Mutations in a nanobody designed against a CHC2-type zinc finger protein

The target is a zinc finger CHC2-type domain-containing protein from Bacteroidetes bacterium 4484_276, possibly just one domain of it.

Target sequence: MEIKEIKHSLSIETVLQHYNLKPNKNQMINCPFHKDDKPSLKIYPKTNSFNCFGCDTGGDQIEFIQLKEKCNNFIAS

Starting nanobody, numbered sequentially along the chain: QVQLQESGGGLVQPGGSLRLSCAASGSGFADYRLGWYRQPPGKQREWVATILVNGETDYADSVKGRFAISRDNAKNTVYLQMNDLKPEDTAVYYCNALRHLRRSWGQGTQVTVSS

Modelled complex:
């Protein structure tokens, strides 16, 4: 299964559920990629994408996984 | 990789309007998530507006109803229409483009709202 086929079959909502992240009513979470005391990362379900307005991180649901796994792998080592 | 150049800034009276343009060079413009940020004097850069690949737009609360972001993929250009300008909108305005975790910034254009 190629990356483009994975994009069609995997929603950003499913990715967030996997990481136990629940957007608020405004489709925002506290950014898991920088230190944050308020919600600053916006979810755009129609394009399976996100953008953090505090640290300028953003991308699609695959890039979210890549960033999250990079953080997890760094901590585990 | 993309190079971005902003234009359209200037001096304007309160209540006036300006339209900023940001021309992109390079390939793949239609795949970029595009945005405008601004840096007021003595303050940190802040987000203003975003336009997604599908044309969906989003705005900071401080500019909703006054600013409109748009894109023209045929011209490789993103725009920011700024209406009902206030002194608080005085800042250097930067466009930016995001693709595959790579974010590119323009050099900025000055907008000054003053009597």
């Amino acid at each position: 299964m190629e990356i483009k086929e994975i994009k069609h079959s995997l929603s950003i909502e499913t990715v967030l559920q996997h990481y136990n992240l629940k957007p608020n009513k405004n489709q925002m979470i506290n950014c898991p990629f920088h230190k944050d005391d308020k919600p600053s990362l916006k979810i755009y379900p129609k394009t399976n994408s996100f953008n953090c307005f505090g640290c300028d991180t953003g991308g699609d649901q695959i890039e979210f996984i890549q960033l999250k796994e990079k953080c997890n792998n760094f901590i585990a080592s | 990789q993309v190079q971005l150049q902003e234009s359209g800034g200037g001096l304007v009276q309160p209540g006036g309007s300006l339209r900023l343009s940001c021309a992109a060079s390079g390939s793949g413009f239609a795949d970029y998530r595009l945005g405008w940020y601004r840096q007021p004097p003595g303050k940190q850069r802040e987000w203003v507006a975003t336009i997604l690949v599908n044309g969906e737009t989003d705005y900071a609360d401080s500019v909703k109803g006054r600013f409109a972001i748009s894109r023209d993929n045929a011209k490789n250009t993103v725009y920011l229409q700024m209406n009902d300008l206030k002194p608080e909108d005085t800042a250097v305005y930067y466009c930016n483009a995001l693709r595959h975790l790579r974010r590119s910034w323009g050099q900025g254009t000055q907008v000054t709202v003053s009597s």

Every structure and every effect on binding described here comes from computation, and none has been measured.

1. L98Y, in CDR3, comes out behind the starting design in the prediction. The original leucine rests against target G58, where the lack of a side chain lets the binder approach the backbone closely. With tyrosine the complex cannot be modelled reliably, perhaps because the ring needs more room than this spot offers. The starting design remains the incumbent.

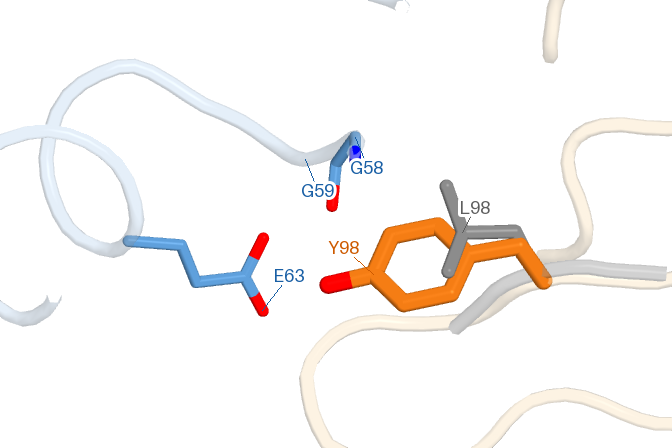
L98Y laid onto the earlier pose near target G58, G59 and E63, with the old side chain gray, the new one orange and target residues blue. In every panel, a dashed line is a polar contact in that particular model; only those that persist from model to model count as bonds in the text.

2. Pairing L52M in CDR2 with L101H in CDR3 reduces predicted binding. In the incumbent, L52 lies against target Y44, and L101 against the target's helical residues E63 and L67. The mutant has no trustworthy placement on the target, so either the more flexible methionine or the more polar histidine could be responsible. Both leucines stay.

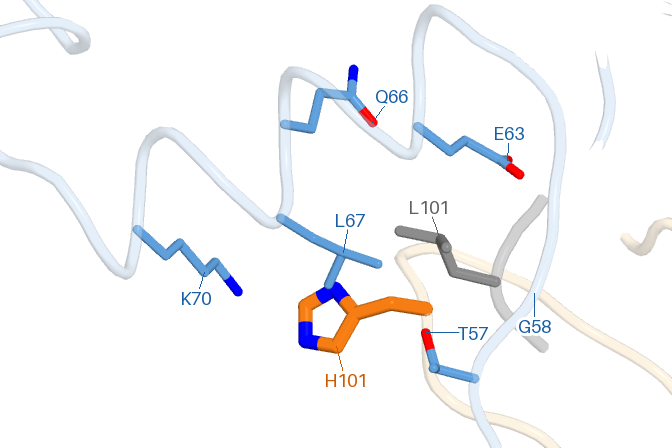
L101H with target T57, G58, E63 and L67.

3. With N54D in CDR2 and L101N in CDR3, the mutant comes out ahead in the prediction. D54 keeps the asparagine's contact with target T47, and its negative charge adds a salt bridge to target K46. N101 gives up the leucine's packing against target E63, touches T57 and L67, and hydrogen-bonds to the backbone of G58, partly through its own main chain. Nearby, binder L98 reaches target T57, and binder R103 gains hydrogen bonds to the backbone of target C52 and C55. CDR3 appears better seated, but the credit cannot be divided between the mutations. Both enter the new incumbent.

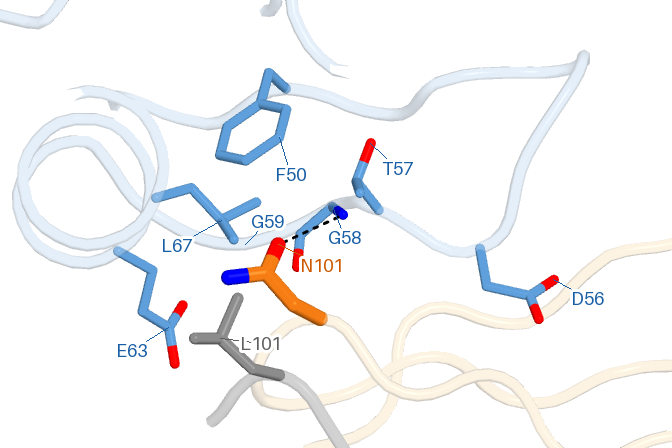
L101N with target T57, G58, E63 and L67.

4. D58E, in CDR2, greatly reduces predicted binding. The binder's aspartate forms a salt bridge with target K42 while both hydrogen-bonding to and leaning on target Y44. Glutamate carries the same charge one methylene farther out, yet the modelled complex becomes uncertain. That suggests reach matters here, and D58 is kept.

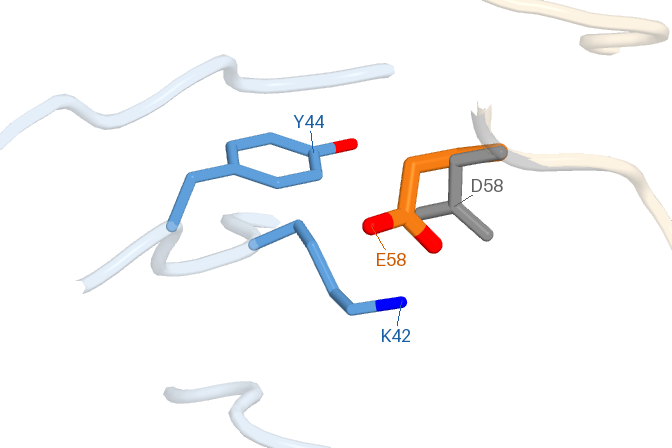
D58E laid onto the earlier pose, beside target K42 and Y44.

5. D58Q falls far behind the incumbent in the prediction. Glutamine could in principle still hydrogen-bond to target Y44, but it is longer than aspartate and has no charge to pair with target K42. No dependable binding mode emerges. Since glutamate also fared badly, lost charge is unlikely to be the whole explanation.

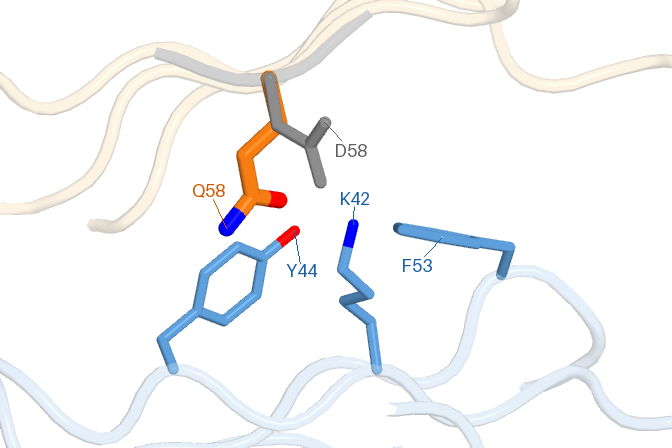
D58Q laid onto the earlier pose, near target K42, Y44 and F53.

6. Predicted binding drops sharply with D54L. The incumbent's aspartate sits against target T47 and pairs with K46, both in a target loop. Leucine is similar in shape but offers neither charge nor hydrogen bonding, and the mutant's position on the target is left unresolved. This loop probably suits a polar partner, and D54 stays.

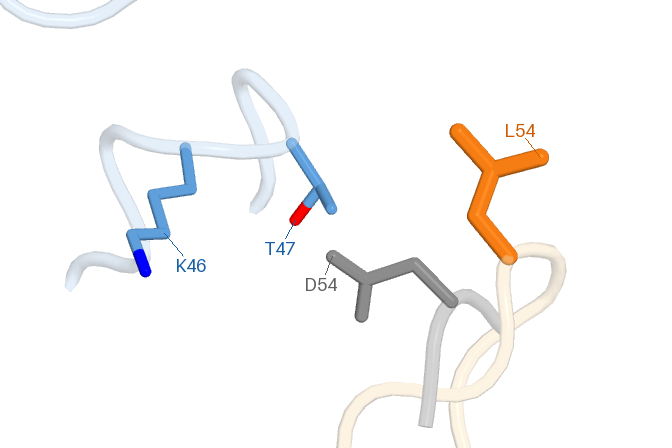
D54L with target K46 and T47.

7. R33M, in CDR1, improves predicted binding. The arginine touches target G59 without forming a salt bridge or hydrogen bond to the target, whereas methionine settles against target N51. A plausible reading is that a flexible, neutral side chain supplies packing without the cost of bringing an unpaired charge into the interface. M33 joins the incumbent.

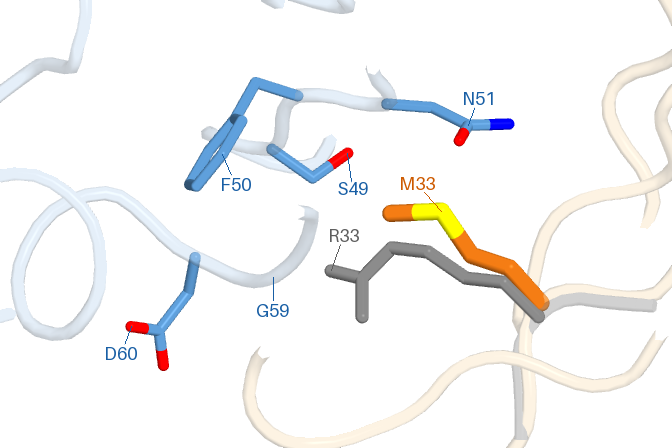
R33M with target S49, N51 and G59.

8. The combination of D58Y and L98I comes out far behind in the prediction. Tyrosine removes the carboxylate that engages target K42 and Y44. Isoleucine moves the branch point of a side chain that now lies across target N51, T57 and G58. The mutant cannot be placed with any certainty. Earlier results make the loss of binder D58 a likely contributor, but the isoleucine's own effect is unknown. Neither is kept.

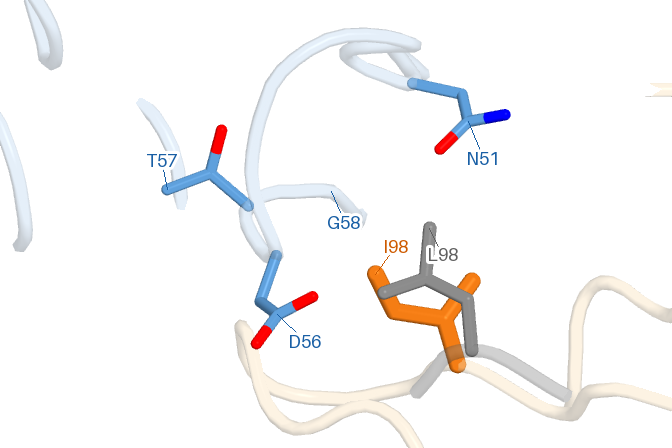
L98I with target N51, T57 and G58.

9. For T50Y, in CDR2, predicted binding is much reduced. The threonine only grazes target Y44, N51 and F53. Tyrosine makes firmer contact with N51, and binder N101 picks up contact with target L67, but binder M33 loses its hold on N51 and binder L98 its contact with T57. The ring seems to win its place at its neighbours' expense, so T50 remains.

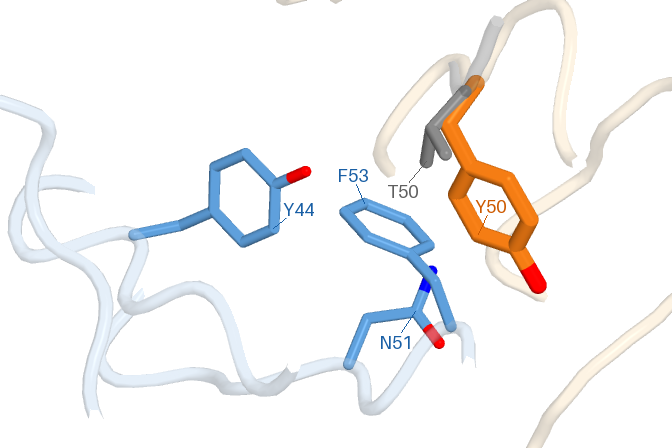
T50Y with target Y44, N51 and F53.

10. T50S leaves predicted binding essentially unchanged. Serine, like threonine, just brushes target Y44, N51 and F53. The threonine's methyl group apparently contributes little, and either small side chain fits. The incumbent keeps T50.

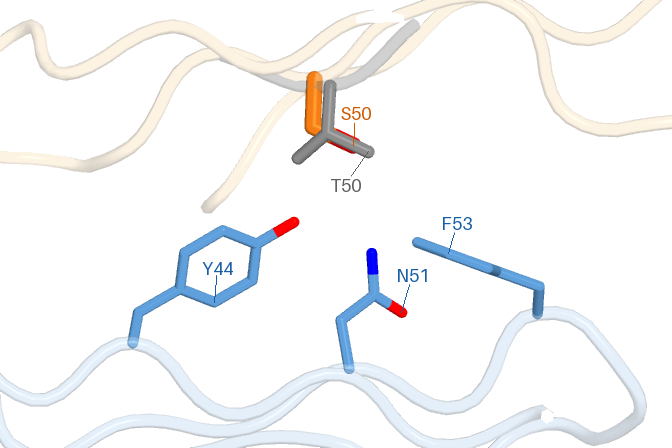
T50S with target Y44, N51 and F53.

11. Together, L52V and L98M reduce predicted binding. V52 holds on to target Y44 and adds T47, while binder M33 and E56 also meet Y44 and binder V53 meets T47. M98, however, shifts from the leucine's patch of target N51, T57 and G58 to G58 and G59. Binder N101 loses target T57, and binder R103 loses its salt bridge to D56 and its hydrogen bond to the C55 backbone. The losses in CDR3 may outweigh the new packing, though neither mutation can be blamed alone. Both are dropped.

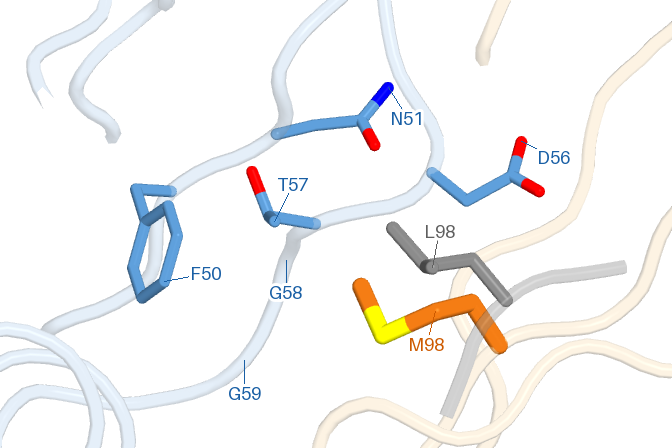
L98M with target N51, T57, G58 and G59.

12. D58E, now in the incumbent carrying M33, comes out far behind in the prediction. This time the complex can be modelled, and glutamate reproduces the salt bridge to target K42 and the hydrogen bond and packing with Y44. Binder N101 even gains a hydrogen bond to the backbone of target E63. These contacts do not explain the loss; the longer side chain may make them with poorer geometry. D58 stays.

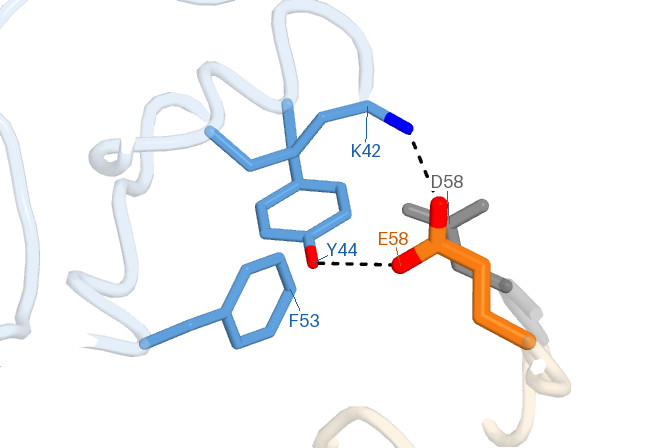
D58E with target K42, Y44 and F53.

13. R103N, in CDR3, brings a large reduction in predicted binding. The arginine hydrogen-bonds to target N51 and the backbone of C52 and C55, and lies along D56, with which it forms a salt bridge. Asparagine is neutral and probably too short to reach this set of acceptors. The prediction finds no convincing arrangement for the mutant, which is discarded.

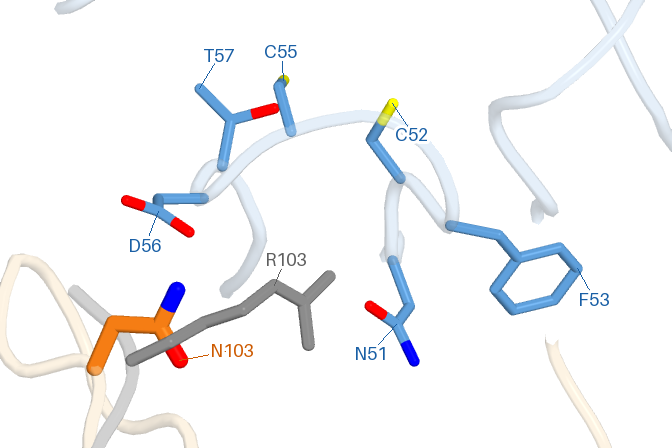
R103N laid onto the earlier pose, near target N51, C52, C55 and D56.

14. With T50Q, predicted binding is reduced. Glutamine replaces the threonine's glancing contacts with a hydrogen bond and packing against target N51, so the contacts alone do not account for the result. Taken with tyrosine and serine, it suggests that this position has room only for a small residue, and T50 is retained.

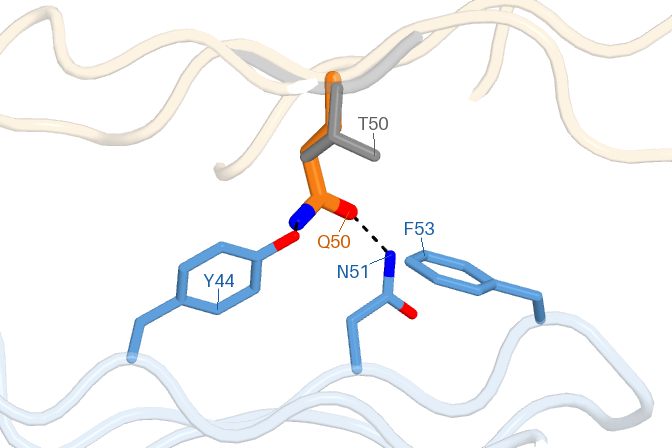
T50Q with target Y44, N51 and F53.

15. R103K comes out ahead in the prediction. Lysine preserves the hydrogen bonds to target N51 and the backbone of C52 and C55, and still lies against D56. The salt bridge to D56 disappears, as does binder L98's contact with target T57, so the gain is not evident from the contacts. Perhaps the compact ammonium group fits among these acceptors better than a broad guanidinium. K103 is carried into the incumbent.

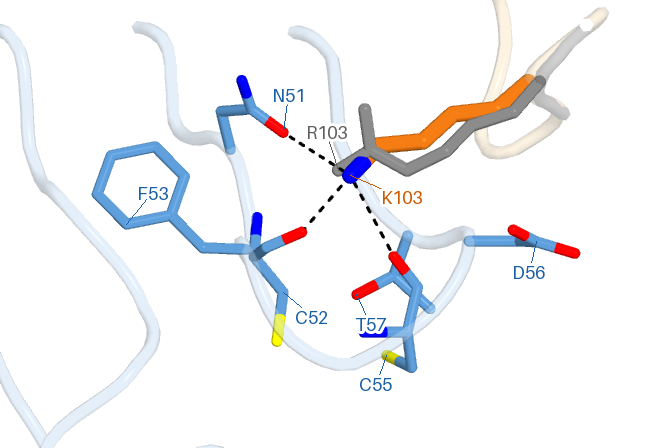
R103K with target N51, C52, C55 and D56.

16. Introducing N101R and K103S together puts the mutant far behind in the prediction. In the incumbent, N101 hydrogen-bonds to the backbone of target G58 and E63, and K103 ties into target N51, C52 and C55. Arginine is much bulkier than asparagine, serine lacks lysine's reach and charge, and no reliable complex results. The serine would fit the pattern seen with R103N, but the two effects are not separated. Neither mutation is adopted.

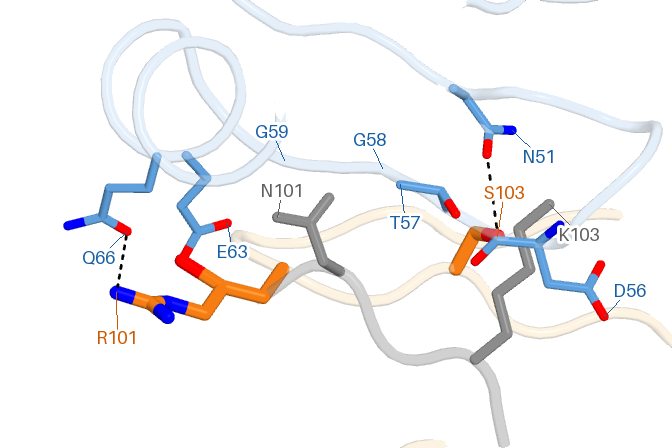
N101R and K103S with target N51, D56, G58 and E63.

17. Predicted binding is greatly reduced by L98W. The leucine fits against target N51 and G58, whereas with tryptophan the binder's placement becomes uncertain. As with tyrosine, a rigid aromatic ring is probably too large to sit so near the target's backbone. L98 stays.

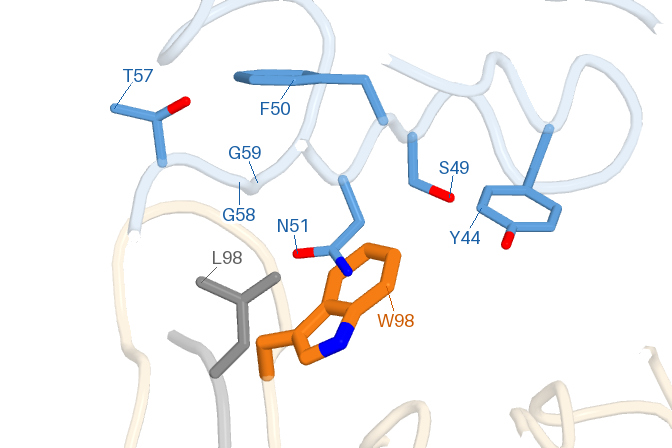
L98W with target N51, T57, G58 and G59.

18. L98E comes out far behind the incumbent in the prediction. Glutamate still touches target G58 and adds a hydrogen bond to its backbone, but it loses the leucine's contact with target N51. That bond probably cannot repay the cost of partly burying a carboxylate with no positive partner on the target. The leucine is kept.

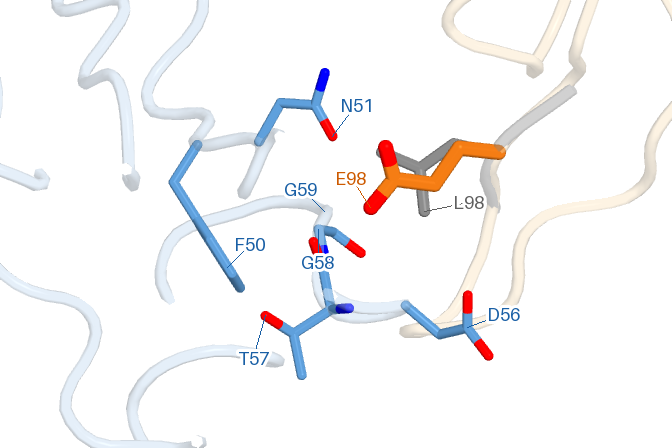
L98E with target N51, T57, G58 and G59.

The best design overall is the incumbent from mutant 15, carrying R33M, N54D, L101N and R103K. Its predicted binding is greatly improved over the start, and its interface is modelled with confidence.

Final sequence: QVQLQESGGGLVQPGGSLRLSCAASGSGFADYMLGWYRQPPGKQREWVATILVDGETDYADSVKGRFAISRDNAKNTVYLQMNDLKPEDTAVYYCNALRHNRKSWGQGTQVTVSS

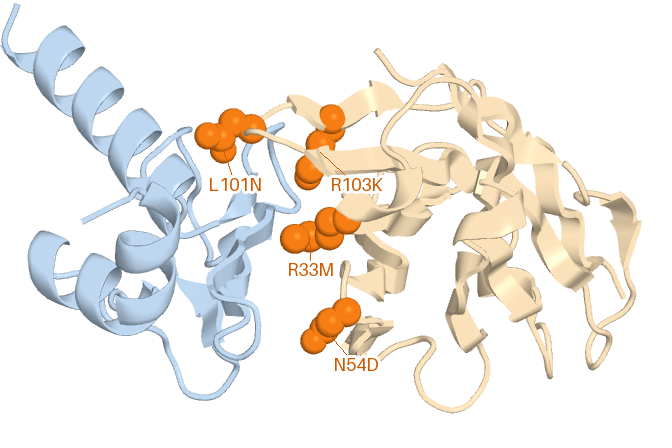
The whole final complex, with the target pale blue, the binder pale orange and the side chains that differ from the start as orange spheres.

Against this target, the predictions favor closely fitted polar contacts with moderate-sized hydrophobic residues between them. Binder position 58 prefers aspartate for target K42 and Y44, and even glutamate is a poor substitute. Position 103 favors a long, positive hydrogen-bond donor, with lysine ahead of arginine, for target N51 and the backbone of C52 and C55. Leucine at 98 and methionine at 33 supply neutral packing against target N51, with the leucine also covering G58.

Asparagine at binder 101 bonds to the backbone of target G58 and E63, and aspartate at 54 sits against target T47. Their benefit is seen only as a pair, and the salt bridge from D54 to target K46 is absent from the final model. Binder L52 on target Y44, H100 on target E63, and framework Y37 and W47 on target F53 complete the interface, though none is tested on its own.

The predictions argue against longer side chains at binder 58, aromatic or acidic ones at 98, short neutral ones at 103, leucine at 54, and residues larger than threonine at 50. At these positions they favor the right size and charge over an extra contact.